A minibinder for a 4-oxalocrotonate tautomerase-like domain

The starting design is a 76-residue minibinder that lies against a 4-oxalocrotonate tautomerase-like domain-containing protein from Actinomycetes.

Target: MPLIHITQAAAMDPDRSAEVLRSVTEAYATASGTPPEKVWVYITEVDREQWSTGGTTLAERDRAIRAEGERS

Starting design: NEDEEDIEIEIAPVLPPKTKDADIVVLIAEVRIRKGKREKVLPTMRKEKVVRTFEEELRALVNFIVEIAEAIKRAQ

The binder's first strand pairs with the target's N-terminal strand through backbone hydrogen bonds, while its helix lays mostly nonpolar side chains along the target's helix, from Arg16 to Ser32. All structures and binding outcomes here are computed, not measured. Substitutions are in the binder, and target residues are always marked as such.

1. What does Pro13Leu + Asp23Tyr do, where strand residue Pro13 rests on target Gln8 and Trp51 and Asp23 has no steady contact? It is expected to enhance affinity and becomes the running best. Leu13 hydrogen-bonds to the backbone of target Thr7 and Ala9, while Tyr23 makes no lasting contact. Leucine has the backbone NH that proline lacks, which probably extends the strand pairing.

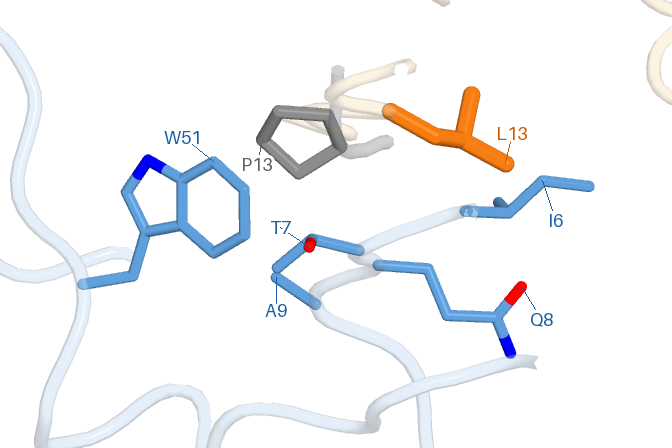
Pro13Leu near target Thr7, Gln8, Ala9 and Trp51, with the old side chain gray, the new one orange and target residues blue. Throughout, dashed lines are the polar contacts of just the one model drawn; the text goes by what most predictions agree on, which may be fewer bonds.

2. How does Glu4Leu + Val14Phe + Phe54His fare, given that Glu4 is free, Val14 touches target Trp51 and Leu58, and Phe54 covers target Arg16, Glu19 and Val20? It is a poorer predicted binder. Leu4 stays free, Phe14 loses target Trp51, and His54 keeps only target Arg16, now with a hydrogen bond. That bond may not repay the lost nonpolar packing.

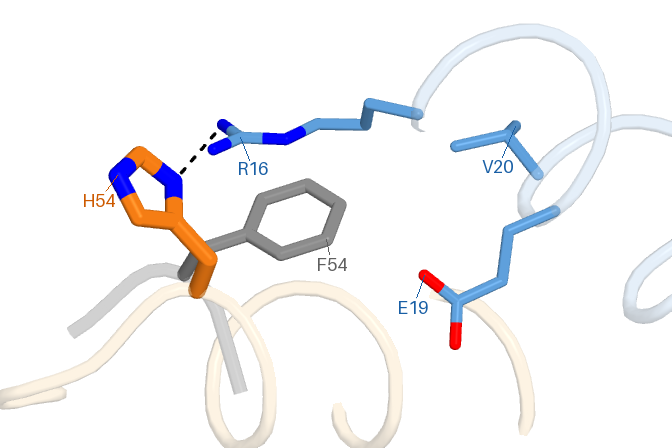
Phe54His beside target Arg16, Glu19 and Val20.

3. What follows from Glu4Ala + Ile11Phe, when Glu4 is free and Ile11 packs against target Ile6 and pairs with target His5 and Thr7? The variant is predicted to impair binding. Ala4 only grazes target Met1. Phe11 reaches target Gln8, but the backbone bonds to target His5 and Met1 disappear, suggesting that the bulky ring disturbs the paired strands.

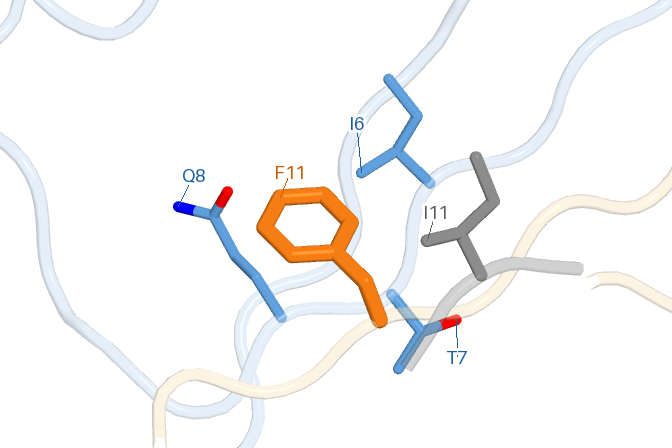
Ile11Phe near target Ile6, Thr7 and Gln8, with the old binder laid onto the new pose.

4. Does Phe54Tyr + Val62Leu suit the helix, where Phe54 meets target Arg16, Glu19 and Val20 and Val62 meets target Ser23? The result is a predicted loss. Leu62 adds target Val24 and Ala27, but Tyr54 retains only target Arg16. The hydroxyl may fit poorly, or the larger leucine may shift the helix.

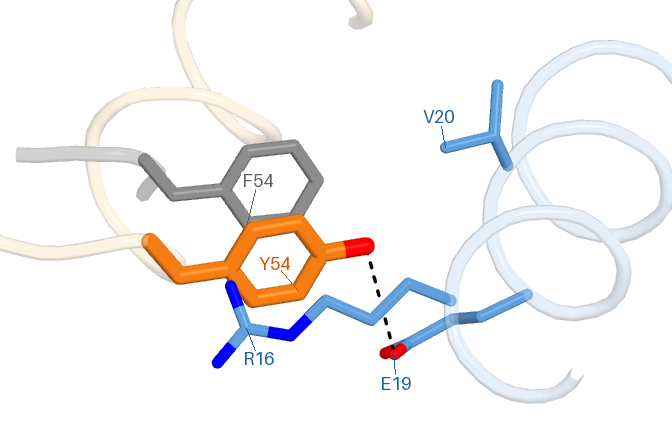
Phe54Tyr beside target Arg16, Glu19 and Val20.

5. What about Lys20Glu + Phe54Lys + Leu58Tyr, with Lys20 brushing target Ile65, Phe54 on target Arg16, Glu19 and Val20, and Leu58 on target Glu19, Val20 and Ser23? This is expected to reduce affinity sharply. Glu20 makes no steady contact, Lys54 bonds to the backbone of target Ala10, and Tyr58 shifts to target Arg16 and Val20. Disrupted packing between the helices is a likely cause.

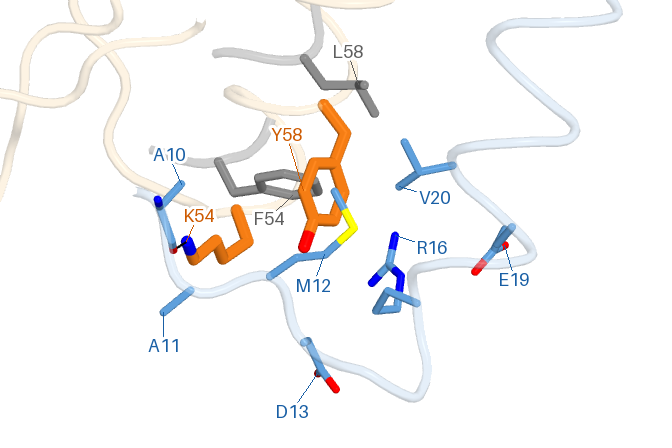
Leu58Tyr and Phe54Lys near target Ala10, Arg16, Glu19 and Val20.

6. Where does Pro16Ile + Thr19Ser + Glu57Ile lead, given that Pro16 leans on target Leu58, Thr19 grazes target Ile65 and Glu57 is free? It is predicted to stabilize the complex and becomes the running best. The new residues touch only lightly: Ile16 at target Thr53, Leu58 and Arg61, Ser19 at target Ile65, and Ile57 at target Met12. Elsewhere, Leu15 gains target Ala10 and Val62 gains target Ala27, so the benefit may be indirect.

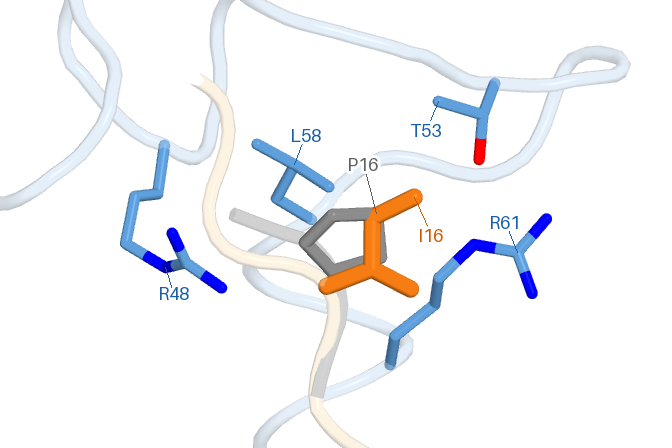
Pro16Ile among target Arg48, Thr53, Leu58 and Arg61.

7. What happens with Ile7Ala + Val14Asp, when Ile7 touches target Pro2 and pairs with target Met1 and Leu3, and Val14 rests on target Trp51 and Leu58? The variant is a poorer predicted binder. Ala7 loses the bond to target Met1, and Asp14 trades its packing for salt bridges with target Arg48 and Arg61. Exposed charge pairs may be worth less than what they replace.

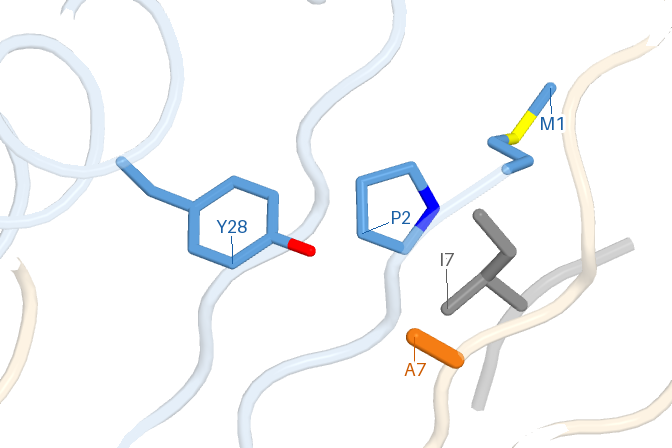
Ile7Ala near target Met1, Pro2 and Tyr28.

8. How does Ile7Leu + Pro17Lys + Ala69Trp compare, with Ile7 along target Met1 to Leu3, Pro17 on target Arg61, Asp62 and Ile65, and Ala69 on target Tyr28 and Ala31? Predicted binding is about the same, so the running best stands. Leu7 keeps its contacts, and Lys17 loses target Arg61. Trp69 adds target Ser32 and a bond to target Ala31, but its helix neighbors lose contacts, perhaps canceling the benefit.

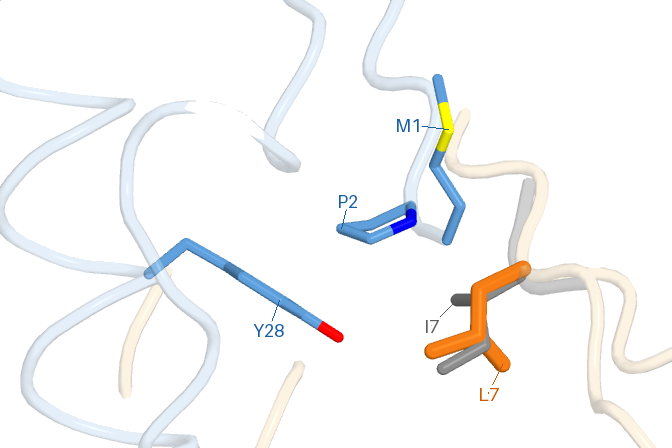
Ile7Leu near target Met1, Pro2 and Tyr28.

9. Does Pro17Arg + Lys20Gln + Ile65Leu matter, where Pro17 touches target Arg61, Asp62 and Ile65, Lys20 skims target Ile65, and the binder's Ile65 covers target Val24, Ala27 and Tyr28? Expected affinity hardly moves, and the variant is set aside. Arg17 forms a salt bridge with target Asp62 but loses target Arg61, Gln20 stays peripheral, and Leu65 loses target Ala27. These changes may balance.

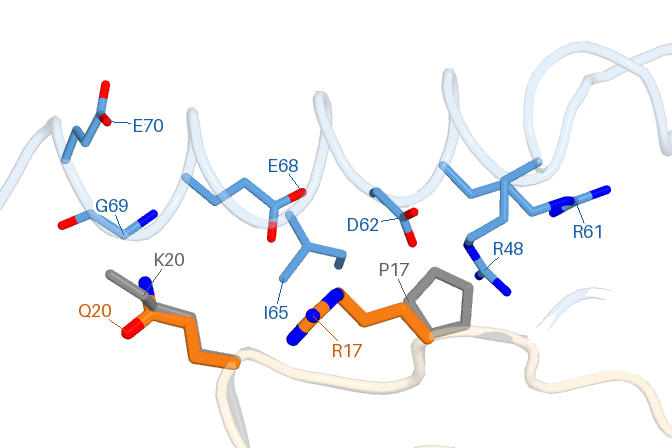
Pro17Arg and Lys20Gln near target Arg61, Asp62, Ile65 and Glu68.

10. What comes of Ile9Thr + Ile11Asn + Lys20Ile, when the two strand isoleucines pack against target Ile4, Tyr28 and Ile6 and Lys20 grazes target Ile65? It is a large predicted loss, with no reliable bound arrangement from which to read contacts. Polar side chains plausibly deprive the paired strands of their hydrophobic support.

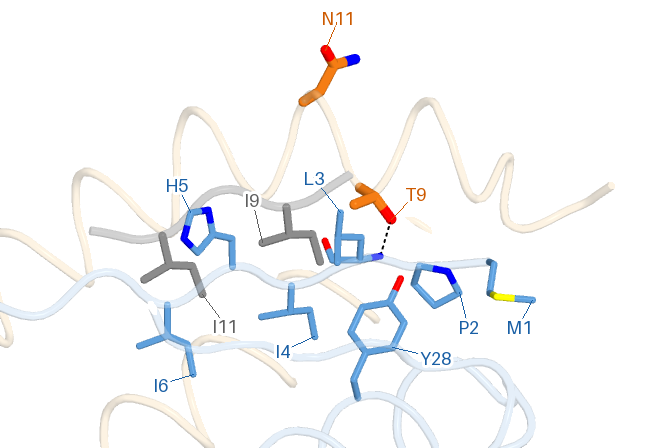
Ile9Thr and Ile11Asn near target Ile4, His5, Ile6 and Tyr28.

11. What does Glu10Arg + Leu13Gln + Ala69Val change, given that Glu10 hydrogen-bonds to target His5, Leu13 flanks target Thr7 to Ala9, and Ala69 meets target Tyr28 and Ala31? Little changes in predicted binding, and the running best stays. Arg10 loses its bond, and Val69 adds target Ser32 as neighbors lose contacts. Gln13 keeps both backbone bonds and adds a bond to target Gln8, suggesting that backbone pairing matters most here.

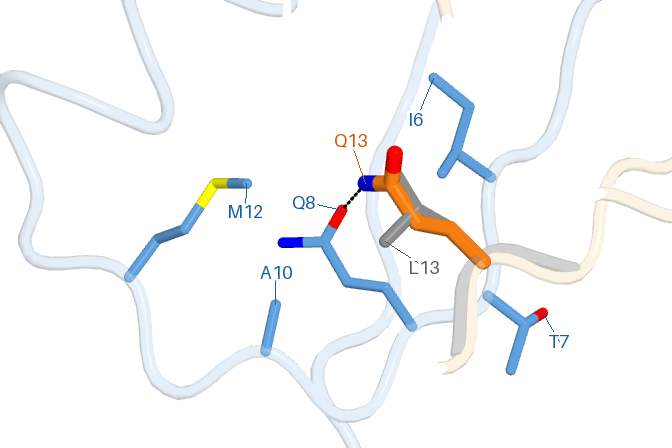
Leu13Gln near target Thr7, Gln8 and Ala10.

12. How does Val14Ser + Val66Ala + Ala69Val fare, with Val14 on target Trp51 and Leu58, Val66 on target Ala31, and Ala69 on target Tyr28 and Ala31? It is predicted to bind about as well and is not kept. Ser14 retains target Trp51, unlike the earlier phenylalanine and aspartate, which may explain the tolerance. Ala66 recedes from target Ala31 while Val69 reaches target Ser32.

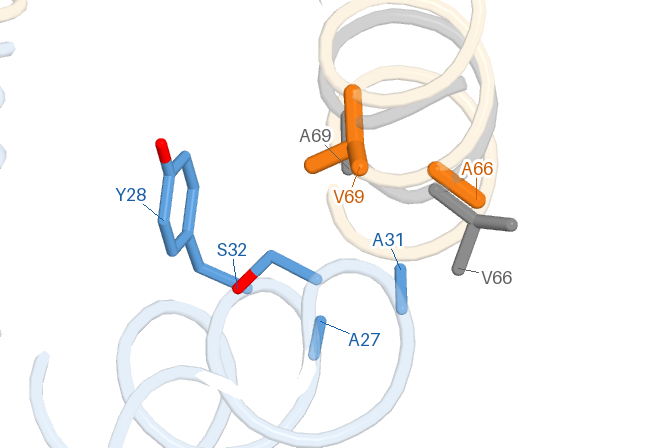
Ala69Val and Val66Ala near target Ala27, Tyr28, Ala31 and Ser32.

13. What about Glu10Arg + Ile57Arg + Ile65Thr, where Glu10 bonds to target His5, Ile57 brushes target Met12, and Ile65 covers target Val24, Ala27 and Tyr28? The prediction is level, leaving the running best in place. Both arginines make only glancing contact, and Thr65 loses target Val24. A new salt bridge from Glu55 to target Arg16 may compensate.

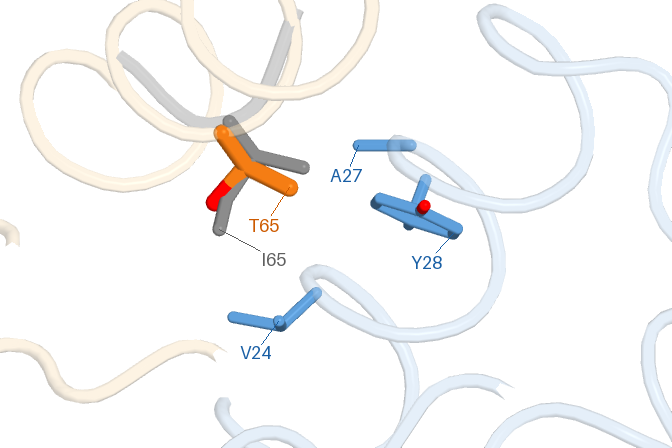
Ile65Thr beside target Val24, Ala27 and Tyr28.

14. Does Glu5Tyr + Glu10Met make a difference, when Glu5 pairs with target Met1 and Glu10 bonds to target His5? Expected affinity is essentially unchanged, and neither substitution is kept. Tyr5 preserves the backbone bond, while Met10 merely skims target His5, so the glutamate's hydrogen bond seems dispensable.

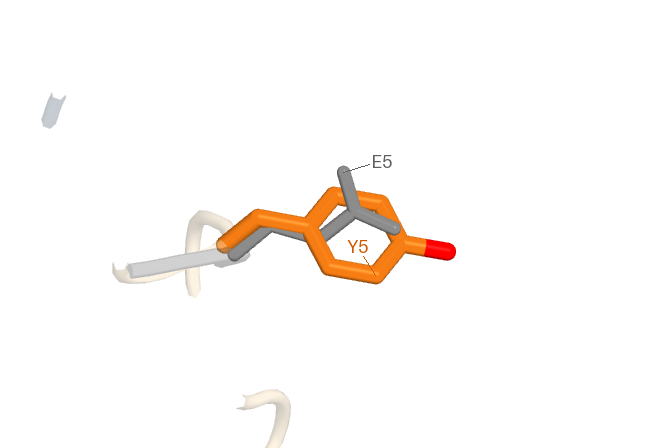
Glu5Tyr, with no target residue close enough to be drawn.

15. What follows from Pro17Val + Lys73Arg, with Pro17 against target Arg61, Asp62 and Ile65, and Lys73 touching target Ser32 and bonding to the backbone of target Ala31? The variant is predicted to destabilize the complex severely, and no dependable pose emerges. Branched valine might distort the end of the strand, but there are no contacts to explain the result.

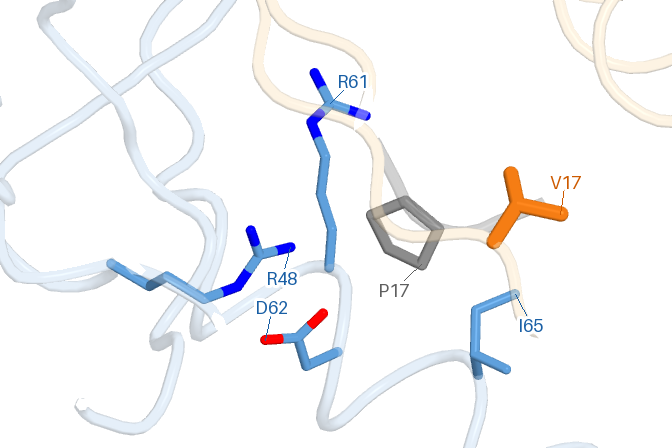
Pro17Val near target Arg48, Arg61, Asp62 and Ile65, with the variant laid onto the earlier design's pose.

16. How does Leu58Thr + Lys73Arg compare, given that Leu58 lies on target Glu19, Val20 and Ser23 and Lys73 on target Ala31 and Ser32? Predicted binding holds steady, and the running best remains. Thr58 makes only faint contact and Arg73 none that lasts, so these contacts appear expendable. Arginine's tolerance here points toward Pro17Val in the previous variant.

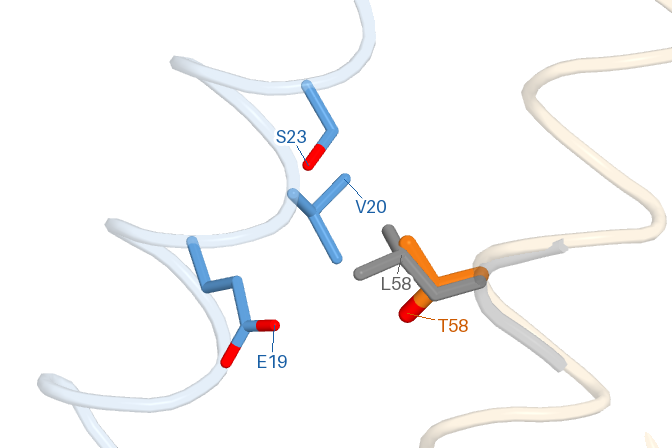
Leu58Thr beside target Glu19, Val20 and Ser23.

17. What does Glu10Thr + Tyr23Lys do, where Glu10 bonds to target His5 and Tyr23 now grazes target Arg48 and Asp62? It brings neither a predicted gain nor a loss and is set aside. Thr10 only brushes target His5 and Lys23 is free, suggesting that neither original side chain contributes much.

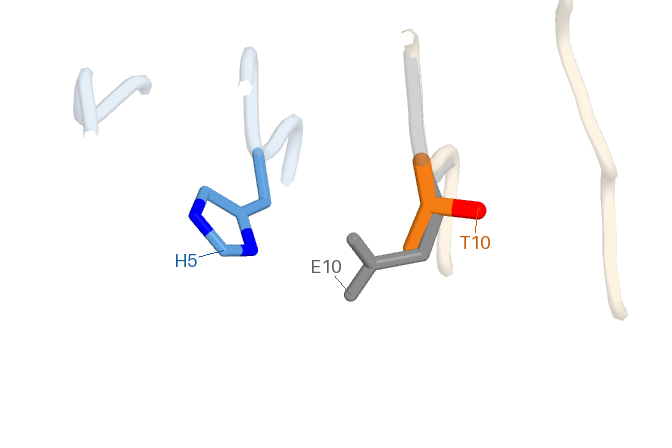
Glu10Thr beside target His5.

18. What happens with Glu8Tyr + Ile9Val + Ala69Val, when Glu8 skims target Leu3, Ile9 packs against target Ile4 and Tyr28, and Ala69 meets target Tyr28 and Ala31? It is a comparable predicted binder and is not kept. Tyr8 settles on target Leu3, and Val69 adds target Ser32. Val9 loses target Tyr28 but keeps target Ile4 and its backbone bonds, which is apparently enough.

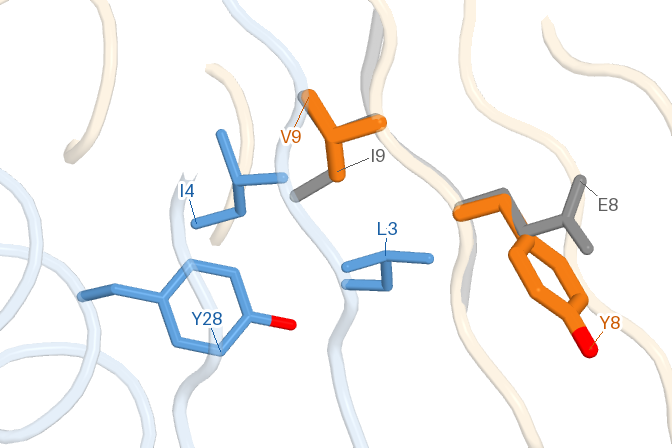
Ile9Val and Glu8Tyr near target Leu3, Ile4 and Tyr28.

The best design overall is variant 6, carrying Pro13Leu + Asp23Tyr + Pro16Ile + Thr19Ser + Glu57Ile. It is a far better predicted binder than the start, with a confidently modelled interface.

Final design: NEDEEDIEIEIALVLIPKSKDAYIVVLIAEVRIRKGKREKVLPTMRKEKVVRTFEEILRALVNFIVEIAEAIKRAQ

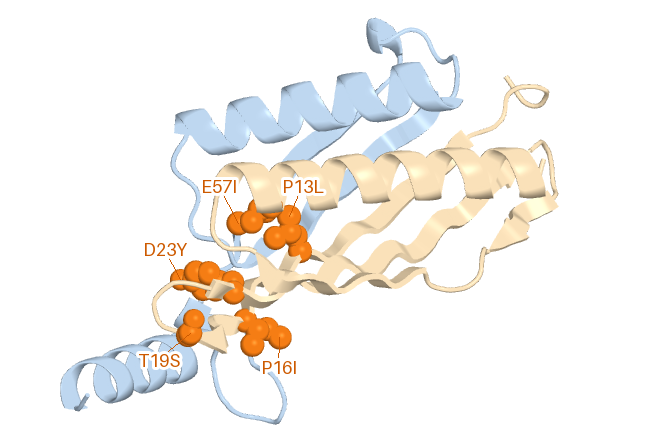
The final complex, with the target pale blue, the binder pale orange and side chains that differ from the start as orange spheres.

The predictions favor a binder that pairs with the target's strand from Met1 to Ala9, through binder positions 5, 7, 9, 11 and 13. They favor aliphatic side chains at 7, 9 and 11, a backbone NH at 13, a small uncharged residue at 14 against target Trp51, and proline, lysine or arginine at 17. On the binder's helix, they favor Phe54 over target Arg16, Glu19 and Val20, followed by a mostly nonpolar face at 58, 61, 62, 65, 66 and 69 that tolerates some variation.

Since substitutions came in groups, the cautions are inferences: avoid making both 9 and 11 polar, placing aromatic rings at 11, 14 or 58, putting valine at 17, or replacing Phe54. No variant that adds a salt bridge is predicted to improve binding.